A binder for this site has to cover exposed hydrophobic side chains while accommodating the lysines and glutamines that lie among them. Burying nonpolar surface is generally favorable, but burying a charge or an amide without a partner carries a cost. The target is a helix-turn-helix transcriptional regulator from Blautia, possibly just one domain of it, and the binder is a nanobody. All structures and binding effects described here are predicted by computation, not measured.

Target sequence: MGKSPILKESERRICMILKAARVNAGFSQSQVGKVLQVSKSTVSRWERGETPVDEKTKYKLSILYQVDLEQLEFKNQKEK

Starting nanobody: EVQLVESGGGLVQAGGSLRLSCVASGIISGRNPMAWYRQPPGNERDWVATIIGGLVFYADSVKGRFTVSRDNAKNTLYLQMNSLEPEDTATYYCWDTPSEIWGQGTLVTVSS

Residues are numbered sequentially along each chain, not by an antibody scheme. The target presents Q31, K34, V35, L36, K60, I63 and L64 on helices, and F27, Q37 and Q66 on loops. The nanobody meets them with its three binding loops, CDR1 to CDR3, and with framework residues Y37, W47 and W102. Each candidate adds one nanobody mutation to the best design so far and is compared with that design.

L55F, in CDR2, makes the nanobody less likely to bind, by the model. Leucine packs against target Y59, K60 and I63, whereas phenylalanine keeps only I63. The flat ring apparently fits this surface less well than a branched chain, and the starting design stays in place.

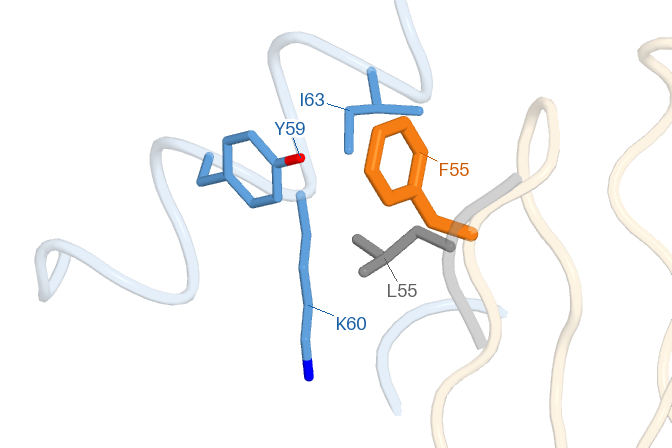
L55F beside target Y59, K60 and I63, with the old side chain in gray, the new one in orange and target residues in blue. These views use one predicted model apiece and draw its polar contacts as dashes; a bond that most other predictions lack is treated as absent in the text.

With F57M, also in CDR2, the model finds binding more likely. Phenylalanine rests on target L36 and K60; methionine keeps both and reaches V35. A flexible, nonpolar chain may follow this surface more closely than a rigid ring can. This candidate becomes the best design so far, and the mutation is carried forward.

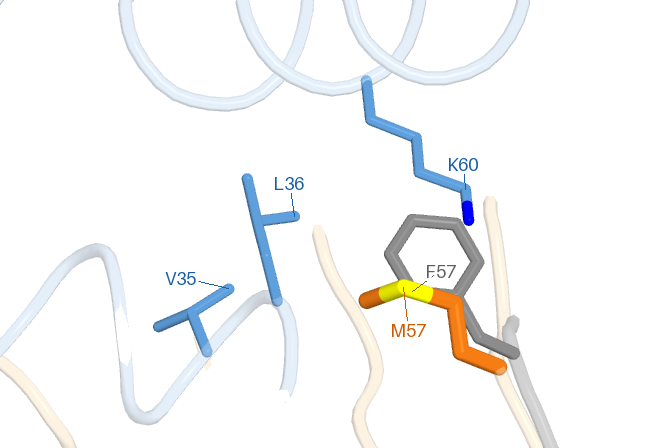
F57M with target V35, L36 and K60.

E100S, in CDR3, leaves the design far less likely to bind in the model. Glutamate lies against target Q31 and hydrogen-bonds to it, but with serine no reliable binding arrangement emerges. Serine is polar too, yet probably too short to do the same job.

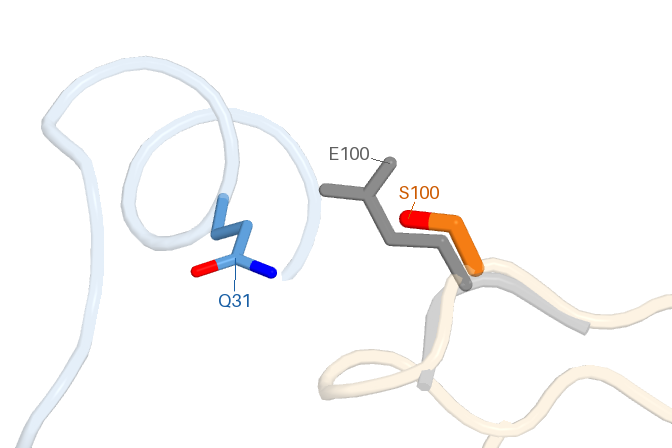
E100S laid onto the earlier design's pose, near target Q31.

The CDR2 mutation I52L lowers the predicted likelihood of binding. Both isomers touch target K60, I63 and L64, so the local contacts do not explain the result. Elsewhere, nanobody P33 gains target V35 while M57 loses target L36, which suggests that moving the branch point disturbs neighboring packing.

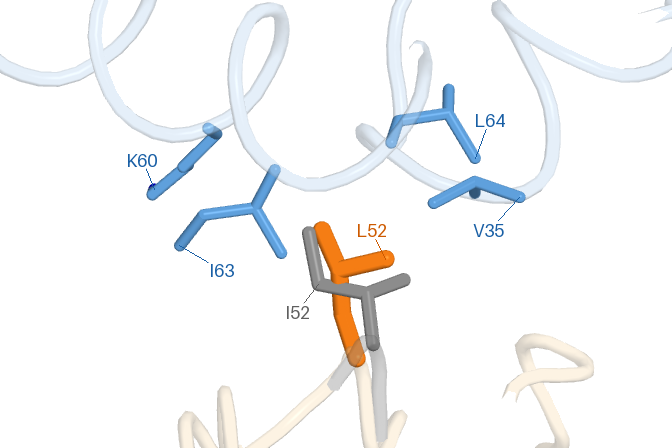
I52L among target V35, K60, I63 and L64.

P98A, in CDR3, is much less likely to bind, by the model. Proline only grazes target F27 and Q31, and alanine grazes Q31 alone. However, the nanobody shifts on the target, and its I52 loses target K60. Proline restricts the backbone, so its value may lie in shaping the loop.

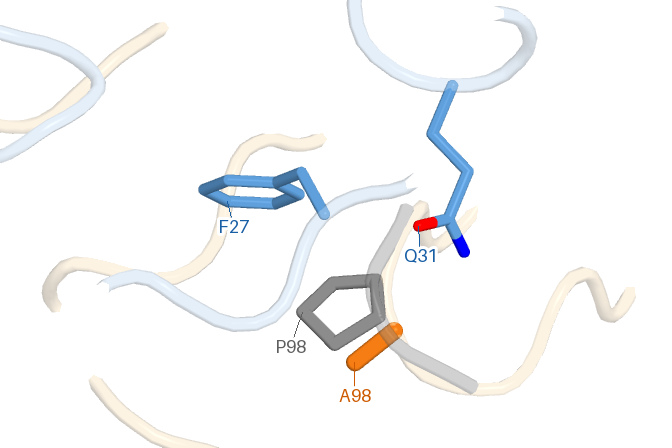
P98A near target F27 and Q31.

M57W gives a candidate that the model considers less likely to bind. Tryptophan covers target V35, L36 and K60 just as methionine does, but nanobody I52 loses its contact with K60. A bulky ring may reach the same partners while fitting less comfortably beside the rest of CDR2.

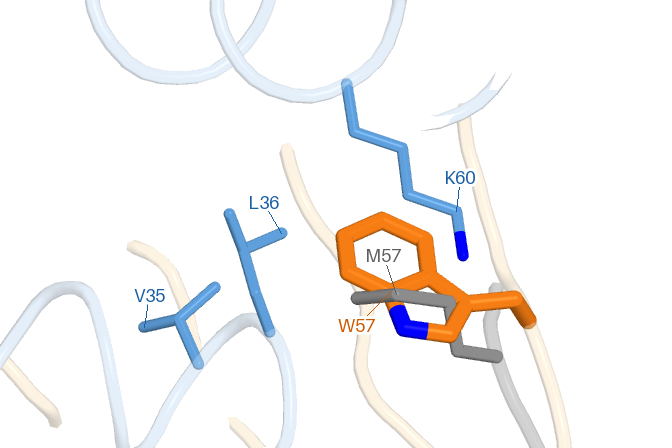
M57W against target V35, L36 and K60.

In CDR1, P33M makes predicted binding far less likely. Proline sits against target F27 and L64, and with methionine the model cannot place the nanobody with confidence. Both residues are nonpolar, so the likely trouble is the longer chain or the loss of proline's backbone constraint.

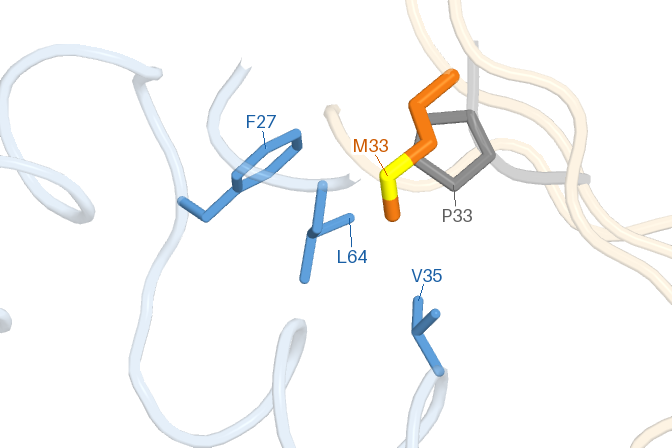
P33M with target F27, V35 and L64.

I52V sharply reduces the modelled chance of binding. Valine, one carbon smaller than isoleucine, retains target I63 and L64 but no longer reaches K60, and nanobody M57 loses target V35. Even a small trim appears to loosen the packing here.

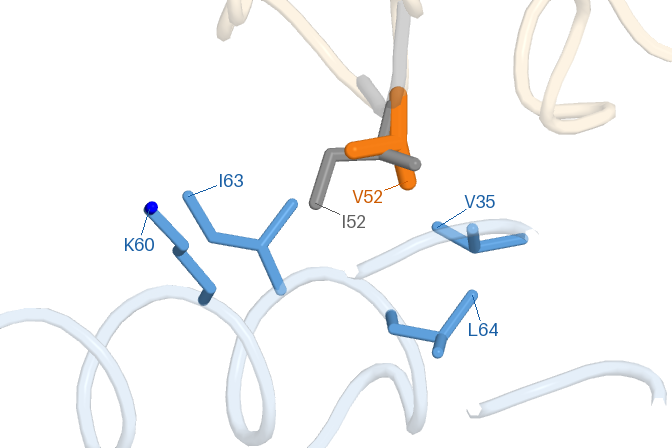
I52V among target V35, K60, I63 and L64.

L55F, now made in the design carrying M57, is far less likely to bind according to the model. This time both leucine and phenylalanine contact target K60 and I63. The changes lie nearby: nanobody P33 and I52 gain target V35, while I52 loses K60 and M57 loses V35. The ring may be accommodated only at its neighbors' expense.

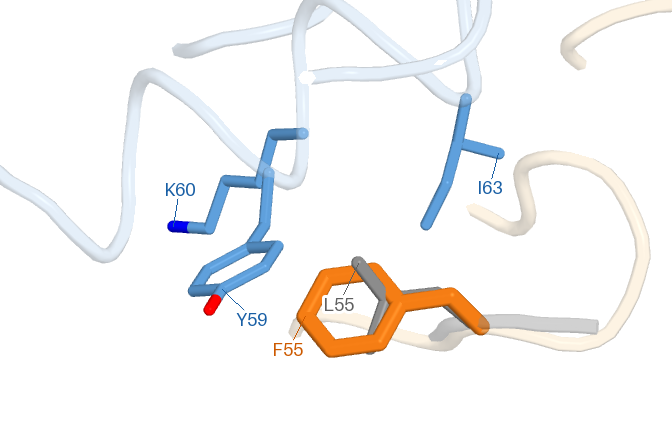
L55F in the M57 background, with target Y59, K60 and I63.

After G53K, in CDR2, binding is much less likely in the model. Glycine just brushes target I63, and the lysine variant has no dependable pose. A long, charged chain may find no room beside this hydrophobic residue, or the loop may need a backbone conformation that glycine adopts most easily.

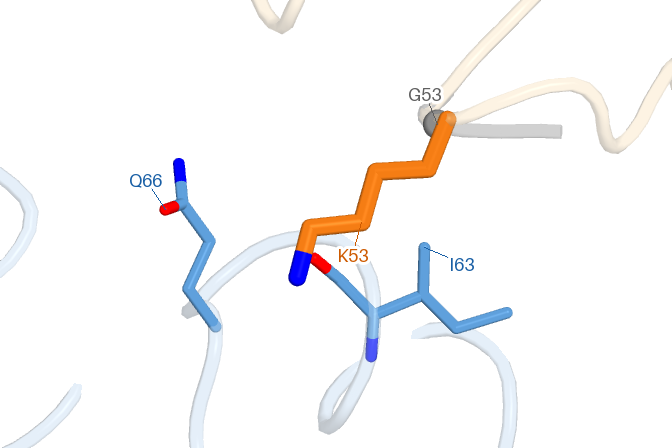
G53K laid onto the earlier design's pose, near target I63 and Q66.

The model rates E100H as far less likely to bind. Glutamate's hydrogen bond and packing with target Q31 again give way to an uncertain placement of the nanobody. Histidine and serine can both form hydrogen bonds, so polarity alone seems insufficient; glutamate's reach, geometry or charge probably matters.

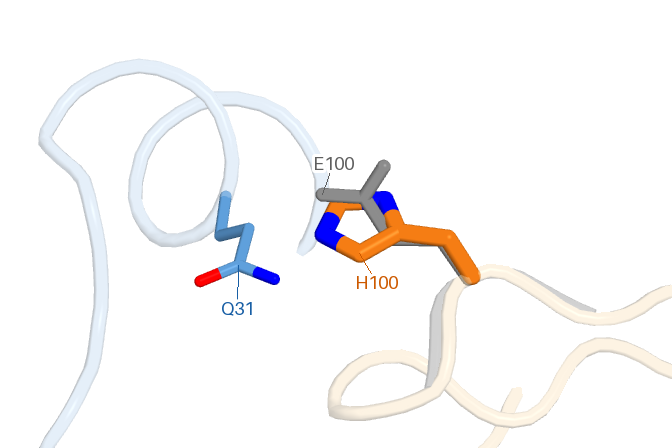
E100H laid onto the earlier design's pose, near target Q31.

G53D also brings a large drop in the predicted likelihood of binding. Aspartate, like glycine, makes only glancing contact with target I63. Nanobody P33 and I52 pick up target V35, and I52 loses K60. Since opposite charges both fare badly, the position may tolerate no charge, or no side chain at all.

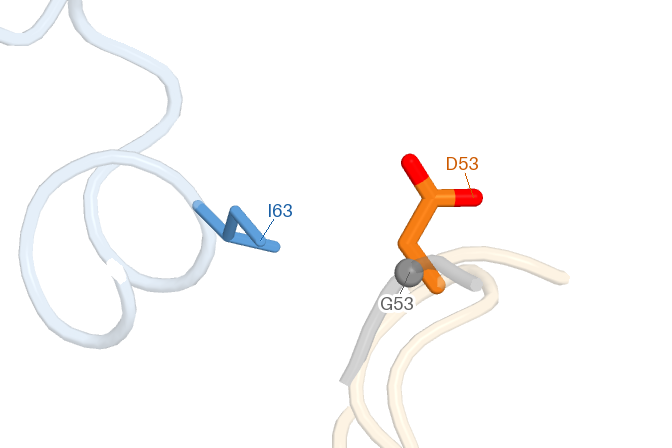
G53D beside target I63.

With I52Y, the nanobody is much less likely to bind, by the model. Tyrosine keeps isoleucine's contacts with target K60, I63 and L64 and adds V35 and L36. Nanobody P33 also gains V35, but M57 loses it. The ring may crowd its neighbors or bring a hydroxyl into nonpolar surroundings; touching more of the target need not mean fitting it better.

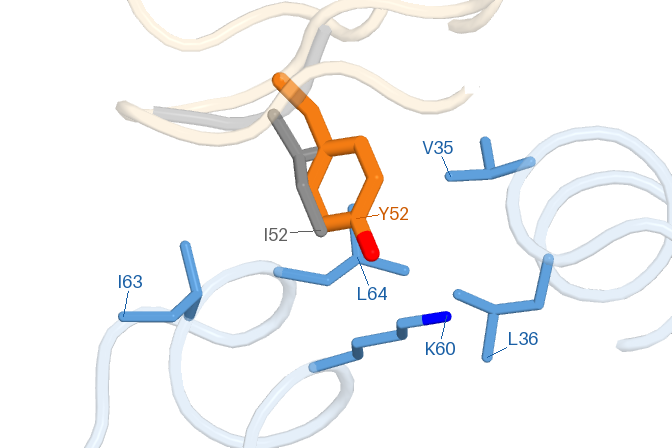
I52Y with target V35, L36, K60, I63 and L64.

W95S, in CDR3, makes binding far less likely in the prediction. Tryptophan lies against target K34, whereas serine has no lasting contact with the target, and nanobody I52 loses K60. A broad aromatic face is a good partner for lysine's hydrocarbon stem, and serine presumably leaves that stem less covered.

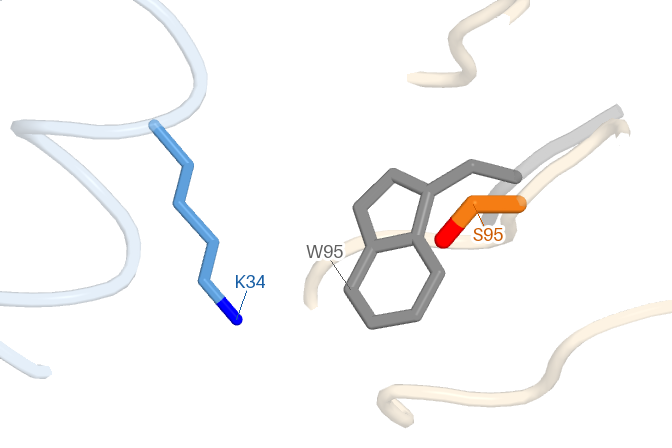
W95S beside target K34.

For L55V, the computed likelihood of binding falls steeply. Leucine packs on target K60 and I63, but the shorter valine yields no trustworthy pose. Together with the phenylalanine candidates, this suggests that the position needs leucine's length and shape, beyond its hydrophobicity.

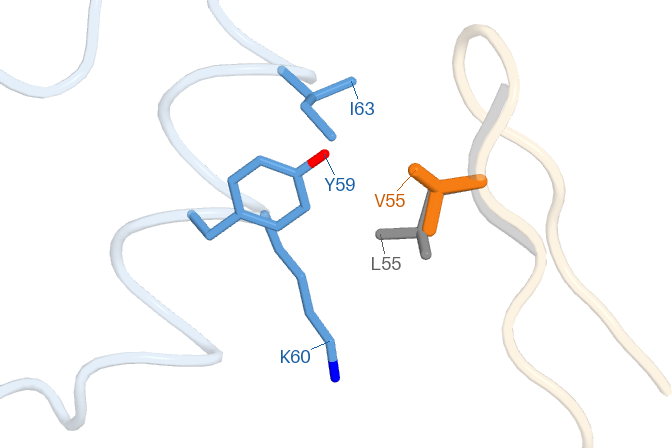
L55V laid onto the earlier design's pose, near target Y59, K60 and I63.

P98V is far less likely to bind, the model predicts. Valine preserves proline's light touch on target F27 and Q31, while nanobody I52 trades target K60 for V35. The local contacts offer no explanation, though the result fits a role for proline in holding the loop.

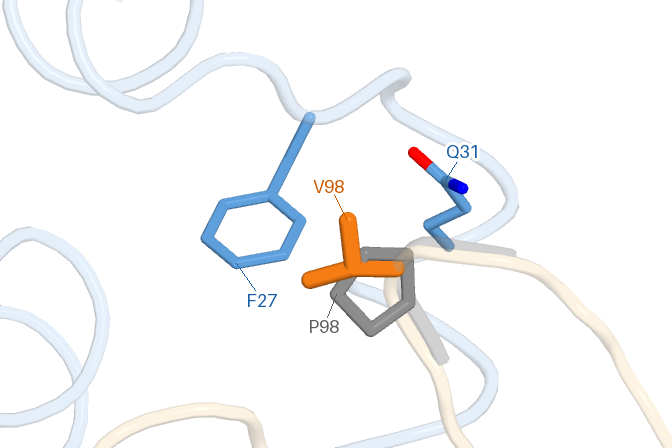
P98V near target F27 and Q31.

M57Q makes the modelled design less likely to bind. Glutamine hydrogen-bonds to target K60 and the backbone of V35, and still packs on K60, but gives up methionine's packing on V35 and L36. Nanobody P33 and I52 gain V35, and I52 loses K60. Because an amide must shed water to form these bonds, they may not repay the lost nonpolar contact.

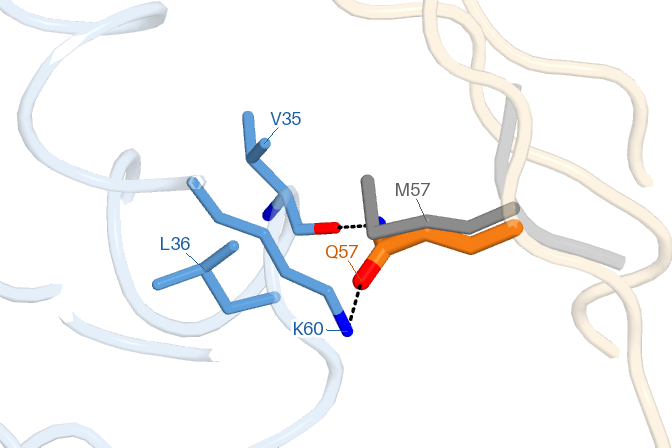
M57Q with target V35, L36 and K60.

By the model, P98L leaves the nanobody much less likely to bind. Leucine turns proline's faint contacts into packing on target F27 and a backbone hydrogen bond to Q31, while nanobody I52 again trades K60 for V35. Alanine, valine and leucine all fare poorly despite their different sizes, which points to proline's ring as the important feature.

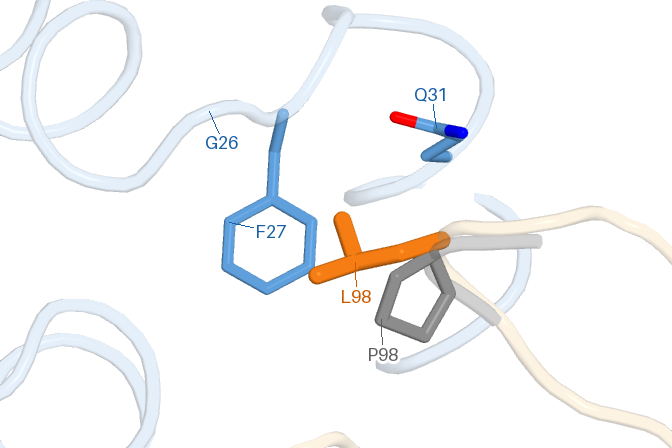
P98L with target G26, F27 and Q31.

T97A, in CDR3, makes the nanobody more likely to bind, by the model. Threonine packs on target F27, Q31 and V35; alanine gives up that packing but keeps the backbone hydrogen bond to Q31. Nanobody P33 and W95 now pack on V35, T50 hydrogen-bonds to its backbone, and M57 loses contact with it. The smaller side chain seems to let other residues settle around V35. This candidate becomes the best design so far.

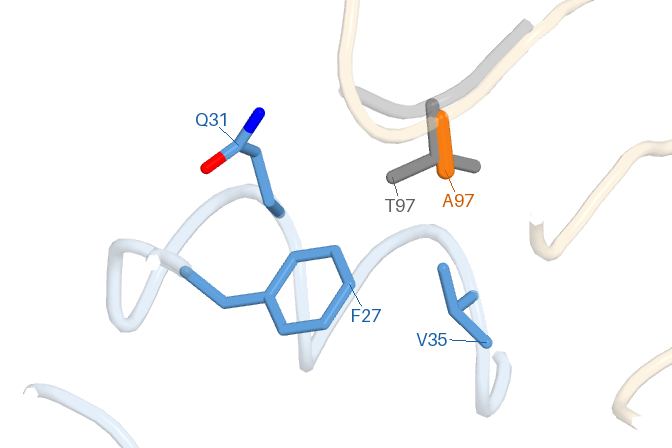
T97A with target F27, Q31 and V35.

The best design overall carries F57M and T97A. The model finds it far more likely to bind than the starting nanobody and is confident in the predicted interface.

Final nanobody: EVQLVESGGGLVQAGGSLRLSCVASGIISGRNPMAWYRQPPGNERDWVATIIGGLVMYADSVKGRFTVSRDNAKNTLYLQMNSLEPEDTATYYCWDAPSEIWGQGTLVTVSS

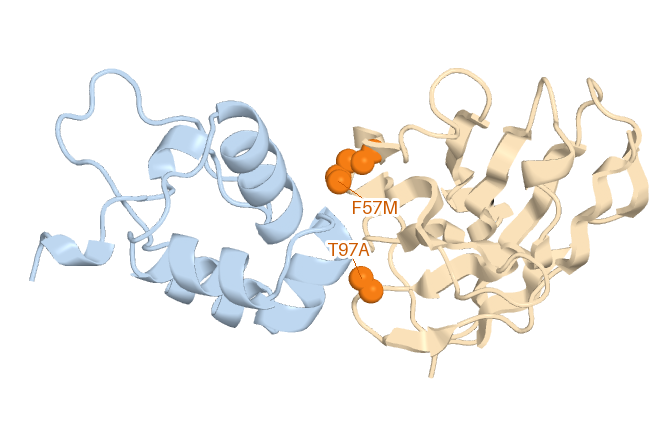
The whole final complex, with the target in pale blue, the nanobody in pale orange and the side chains that differ from the start as orange spheres.

For this target, the predictions favor closely fitted nonpolar side chains over added bulk. In CDR2, they favor isoleucine at 52 and leucine at 55 against target K60 and I63, and flexible methionine at 57 against L36 and K60. Compact P33 covers target F27, V35 and L64, and W95 supplies an aromatic face for K34 and V35. At 97, alanine is preferred to threonine, apparently because it leaves room for these neighbors.

Target Q31 is best served by glutamate at 100, together with backbone hydrogen bonds from A97 and P98. Nanobody G53 and P98 appear worth keeping for loop shape. The remaining contacts are untested by mutation: nanobody R31 with target Q66, T50 with V35, Y37 and W102 with K34, and Y37 and W47 with Q37.

The predictions argue against aromatic rings at 52, 55 or 57, shorter chains at 52, 55, 95 or 100, charge at 53, and replacing either interface proline. They also caution against exchanging the nonpolar packing at 57 for hydrogen bonds, or accepting any new contact without checking what the neighboring residues lose.